# Mutational analysis of a nanobody designed against a Marinobacter acyloxyacyl hydrolase

The target was acyloxyacyl hydrolase from Marinobacter.

Target sequence: MKTLLRTSRQGLLVIGLGLIGAGAASGETLSLSGSYLPSEVVGGRLSYRSNPLPVVLPVGLGTPTLFLEFSLNSWVEYGRDDEAVTSLAVSPVLQWPLFADHASLFLEAGIGLAMIDFVQIGGRDLSSHFQFEDRIGLSWAYSGNQKSSLNFNIFHYSNAGLKQPNQGLNLLVLGWSYRL

Starting nanobody, numbered sequentially along the chain: QVQLVESGGGSVQAGGSLRLSCAASGSISSIYIMGWFRQAPGKEREGVAALNTVNGGTYYADSVKGRFTVSLDNAKNTVYLQMNSLKPEDTALYYCAATDNYYIPLGKPKDYEYWGQGTQVTVSA

All structures and effects on binding were computational predictions, and none was measured.

## 1. Positions 55, 101 and 104

Together, the binder mutations asparagine 55 to phenylalanine, asparagine 101 to threonine and isoleucine 104 to leucine appeared to have little effect on predicted binding. In CDR2, Phe55 still rested against target Thr63 but could not reproduce the asparagine's hydrogen bonds to Thr65 and the Thr63 backbone. Both CDR3 positions remained marginal, while binder Asp100 gained a salt bridge to target Lys147. Gains and losses may have cancelled, and the parent sequence was retained.

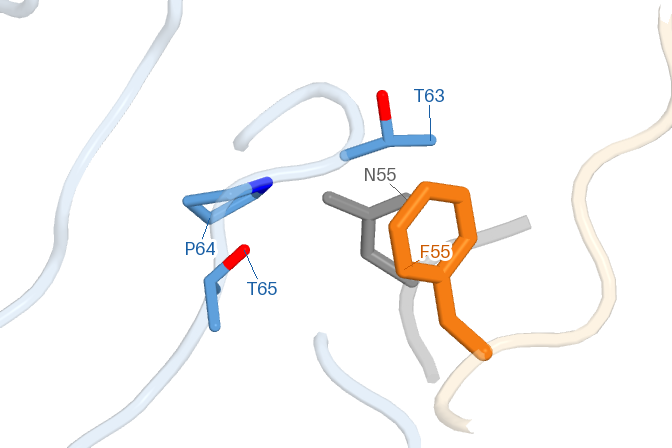
Asparagine 55 to phenylalanine beside target Thr63, Pro64 and Thr65, with the old side chain gray, the new one orange and target residues blue. Only one of the repeated predictions is pictured each time, with dashes for its possible hydrogen bonds; the discussion ignores those that don't recur across predictions.

## 2. Position 100

The predicted effect of aspartate 100 to tryptophan, in CDR3, was weaker binding. The aspartate's backbone had hydrogen-bonded to target Arg179, and the variant could not be placed reliably on the target. A bulky, neutral indole may suit the surroundings of Arg179 and Lys147 less well than a small acid. The mutation was discarded.

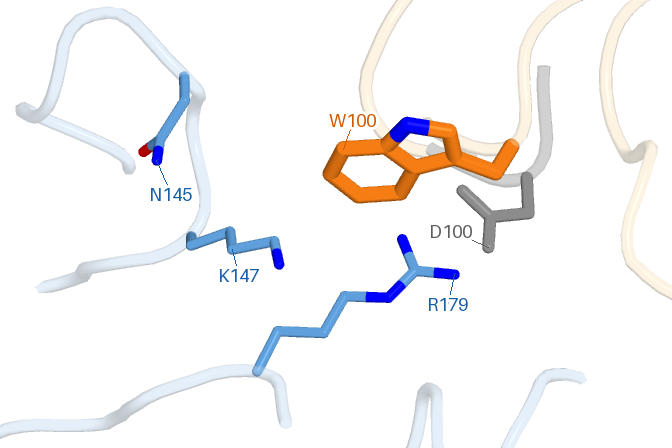
Aspartate 100 to tryptophan, with target Asn145, Lys147 and Arg179.

## 3. Position 110

Within CDR3, changing lysine 110 to glutamate left predicted affinity essentially unaltered. Neither side chain made lasting contact with the target, which probably explains why reversing the charge was tolerated. The parent sequence was kept.

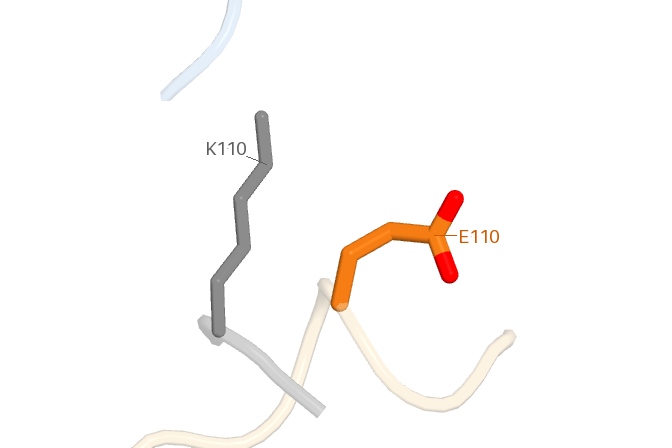
Lysine 110 to glutamate, with no target residue near enough to be drawn.

## 4. Position 105

The modelled interaction benefited greatly from proline 105 to valine. This CDR3 proline had lain against target Asp101, His102 and Ala103, whereas valine contacted target Pro97, Ala100 and Ala103. The branched hydrocarbon thus found a more uniformly nonpolar patch, and removing the proline ring may also have let the loop adjust. The variant became the parent sequence.

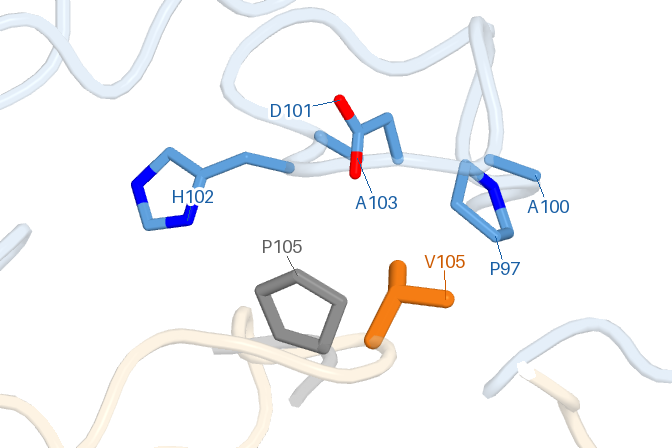
Proline 105 to valine, with target Pro97, Ala100, Asp101, His102 and Ala103.

## 5. Position 111

With aspartate 111 mutated to threonine, predicted recognition of the target deteriorated sharply. This CDR3 position merely grazed target His102 before and Gly144 and Gln146 after, so its own contacts did not explain the result. Binder Asn101 lost a hydrogen bond to target Gln146, despite new packing by binder Tyr59 and Ile104, suggesting that the aspartate helped to position the loop. The mutation was dropped.

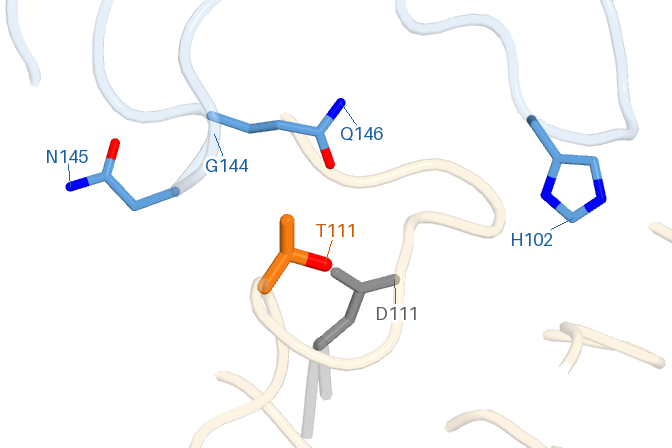
Aspartate 111 to threonine, with target His102, Gly144, Asn145 and Gln146.

## 6. Position 52

Once asparagine 52 was mutated to arginine, the binder was predicted to grip the target more tightly than the parent sequence did. The longer CDR2 side chain hydrogen-bonded to target Thr65, which asparagine had scarcely reached. Binder Asn55 gave up its own bond to Thr65 and its packing against target Thr63 and Pro64. In CDR3, however, Asn101 gained a hydrogen bond to target Arg179, and Tyr102 gained one to the target Gly27 backbone. The benefit may therefore have been partly indirect. Arg52 was carried forward.

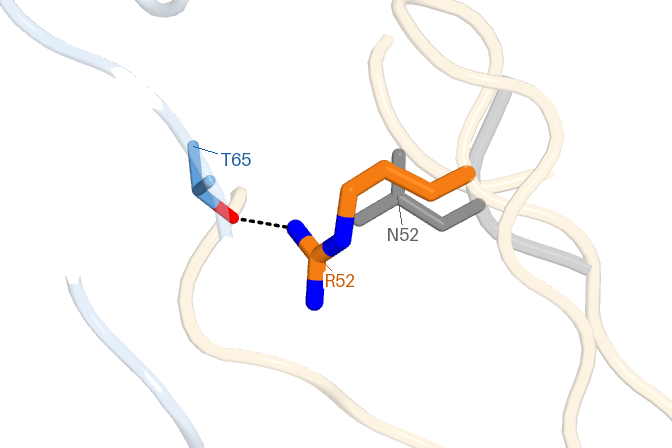
Asparagine 52 to arginine, with target Thr65.

## 7. Position 101

Asparagine 101 to alanine appeared to impair predicted binding severely. By this step, the CDR3 amide was hydrogen-bonded to target Gln146 and Arg179, bonds that a methyl group cannot form, and the variant yielded no dependable binding mode. Threonine had probably been tolerated in step 1 because the position was then only peripheral. Asn101 was retained.

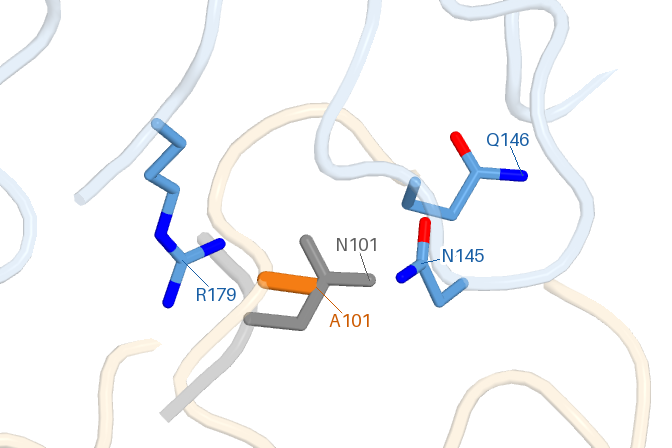
Asparagine 101 to alanine, with target Asn145, Gln146 and Arg179.

## 8. Position 103

The computed effect of tyrosine 103 to alanine was weaker binding. The CDR3 tyrosine had covered target Phe106, Ala141 and Gln146. Alanine no longer reached Ala141, and binder Asn101 lost its bond to target Arg179. A methyl group was probably too small to fill this largely nonpolar site, and the mutation was not kept.

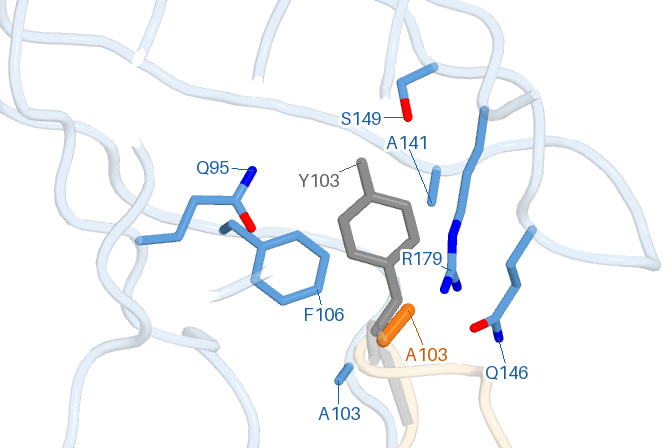
Tyrosine 103 to alanine, with target residues including Phe106, Ala141 and Gln146.

## 9. Positions 28, 57 and 105

Combining isoleucine 28 to threonine, glycine 57 to glutamine and valine 105 to glutamate greatly decreased predicted affinity. Position 28, in CDR1, stayed clear of the target, and Gln57, in CDR2, settled against target Thr63. Glu105 lost valine's nonpolar packing and only brushed target Thr63 and Pro97. The hydrogen bonds from binder Asn101 to target Arg179 and from binder Tyr102 to target Gly27 also disappeared. A charge beside the nonpolar patch was a plausible cause, although it was not tested alone. The parent sequence stood.

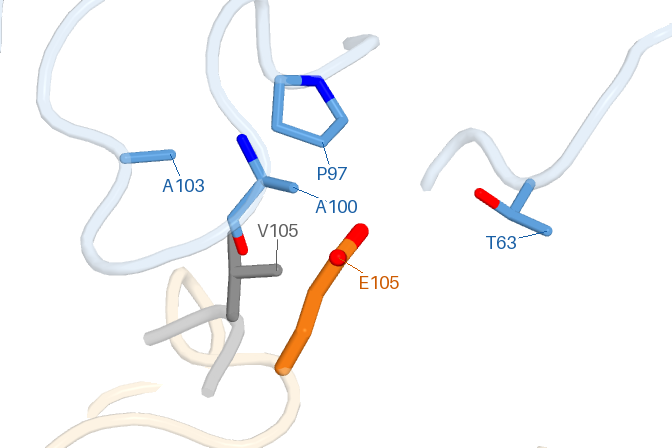
Valine 105 to glutamate, with target Thr63, Pro97, Ala100 and Ala103.

## 10. Positions 101, 103 and 104

The modelled interaction suffered heavily with asparagine 101 to arginine, tyrosine 103 to aspartate and isoleucine 104 to threonine. Arg101 lay against target Gln146 without the former hydrogen bonds and no longer contacted target Arg179, which may have repelled it. Asp103 placed a carboxylate against the ring of target Phe106, and Thr104 had no persistent contact. The individual costs could not be separated, and all three mutations were discarded.

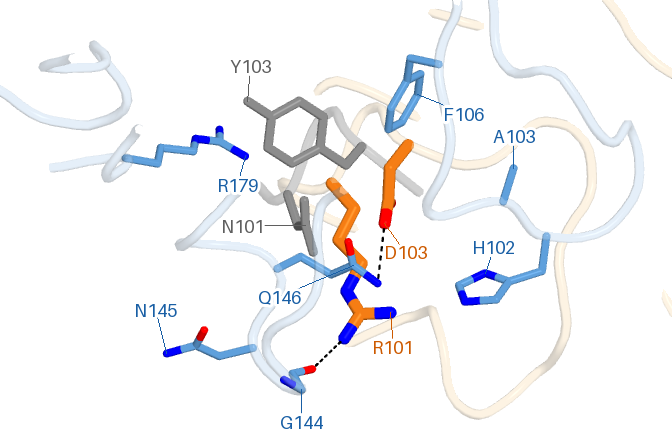
Tyrosine 103 to aspartate and asparagine 101 to arginine, with target residues including Phe106, Gln146 and Arg179.

## 11. Position 57

With glycine 57 mutated to aspartate, recognition was predicted to deteriorate. Aspartate pressed against target Thr63, which glycine had hardly touched, but binder Asn101 and Tyr102 lost their bonds to target Arg179 and Gly27, respectively. The same losses had accompanied glutamine in step 9, suggesting that a larger polar group here shifted the binder. Glycine stayed in the parent sequence.

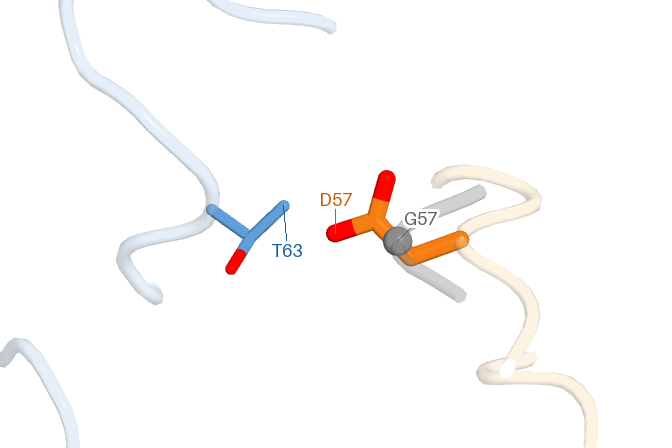
Glycine 57 to aspartate, with target Thr63.

## 12. Positions 55, 102 and 106

After asparagine 55 to glycine, tyrosine 102 to arginine and leucine 106 to isoleucine, the binder was expected to hold the target far more loosely. No trustworthy complex emerged. In the parent sequence, Asn55 had hydrogen-bonded to the target Pro64 backbone, and Leu106 had only skimmed target Ala100. Tyr102 had packed against target Gly27, Pro52, Phe67 and Arg179 while hydrogen-bonding to Thr29 and the Gly27 backbone. Replacing that ring with a positive charge near Arg179 was the likeliest cause, but was not isolated. None of the mutations was kept.

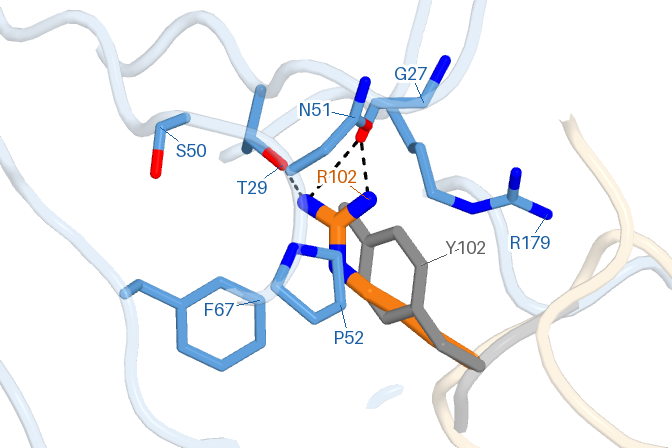
Tyrosine 102 to arginine, with target residues including Gly27, Thr29, Pro52, Phe67 and Arg179.

## 13. Positions 57, 103 and 104

Glycine 57 to alanine, tyrosine 103 to leucine and isoleucine 104 to valine together appeared to improve predicted binding. Ala57 packed against target Thr63 without the hydrogen-bond losses seen with aspartate or glutamine. Leu103 kept contact with target Phe106 and Gln146 but not Ala141, suggesting that nonpolar bulk mattered more than an aromatic ring or reaching Ala141. Val104, like isoleucine, only grazed target Gln146. No single mutation could be credited, and all three entered the parent sequence.

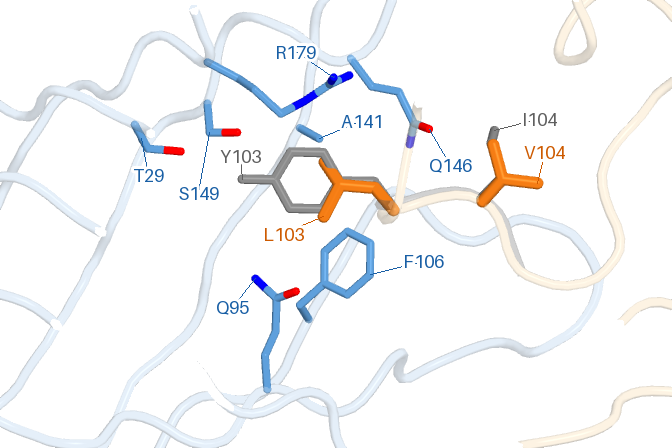
Tyrosine 103 to leucine and isoleucine 104 to valine, with target residues including Phe106, Ala141 and Gln146.

## 14. Position 102

The predicted effect of tyrosine 102 to proline was much weaker binding. Proline still touched target Pro52 and Arg179 but lost Phe67 and the hydrogen bonds to Gly27 and Thr29. New bonds from binder Tyr32 to target Asn51, and between the backbones of binder Gly107 and target Asp101, did not compensate. The site probably needed the tyrosine's reach and hydroxyl, and proline may also have distorted CDR3. Tyr102 was retained.

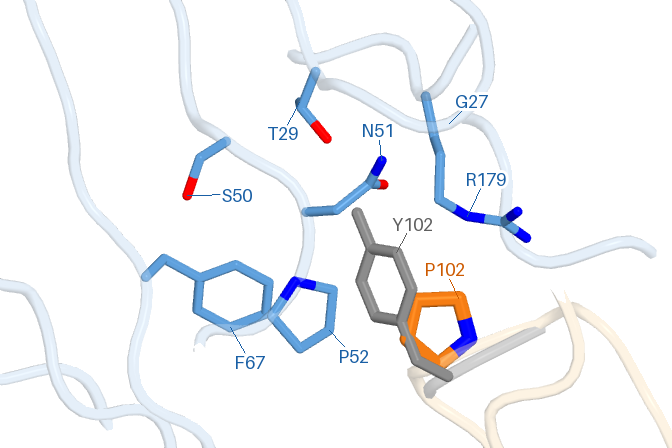
Tyrosine 102 to proline, with target residues including Gly27, Thr29, Pro52, Phe67 and Arg179.

## 15. Position 59

Within CDR2, changing tyrosine 59 to tryptophan did not appreciably alter predicted affinity. Both rings made only glancing contact with target Thr63, and tryptophan also brushed target Ala100. Binder Arg52 gained hydrogen bonds to the target backbone at Thr63 and Pro64, without evident benefit. The position probably lay too near the rim for extra bulk to matter, and the parent sequence was kept.

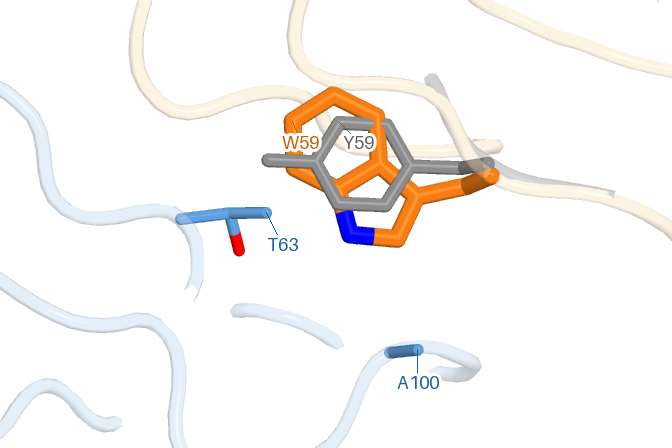
Tyrosine 59 to tryptophan, with target Thr63 and Ala100.

## Final design and target preferences

The best design came from step 13 and differed from the start by Arg52, Ala57, Leu103, Val104 and Val105. It was predicted to bind far better than the starting nanobody, with a confidently modelled interface.

Final sequence: QVQLVESGGGSVQAGGSLRLSCAASGSISSIYIMGWFRQAPGKEREGVAALRTVNGATYYADSVKGRFTVSLDNAKNTVYLQMNSLKPEDTALYYCAATDNYLVVLGKPKDYEYWGQGTQVTVSA

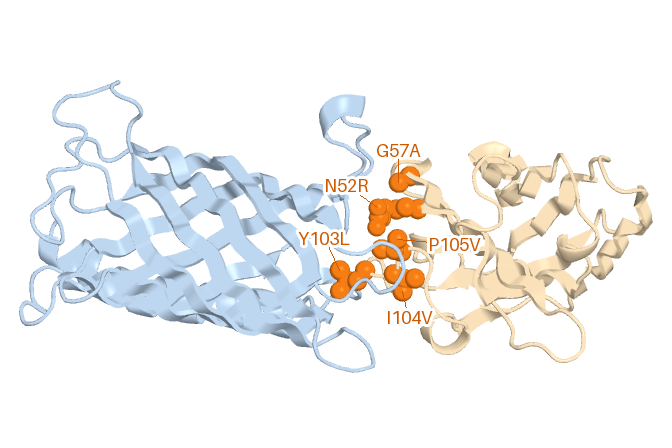
The final complex, with the target pale blue, the binder pale orange and side chains that differ from the start shown as orange spheres.

The predictions favored an interface carried mainly by CDR3. They called for an amide at binder position 101 to bridge target Gln146 and Arg179, and a tyrosine at 102 to pack among target Pro52, Phe67 and Arg179 while bonding to Gly27 and Thr29. They also favored a sizeable hydrophobic residue at 103 against target Phe106, and a compact one at 105 against target Pro97, Ala100 and Ala103. In CDR2, they favored a long hydrogen-bond donor at 52 for target Thr65 and a small residue at 57 beside target Thr63. Binder Tyr32 and Val54 packed against target Pro52 but were never varied.

Variants were predicted to fare worse when they truncated binder positions 101 to 103, placed an acid at 57 or replaced Asp100 or Asp111, even though those aspartates made little direct contact. Acids at 103 or 105 and arginine at 101 or 102 also looked best avoided, although these were tested only in combinations.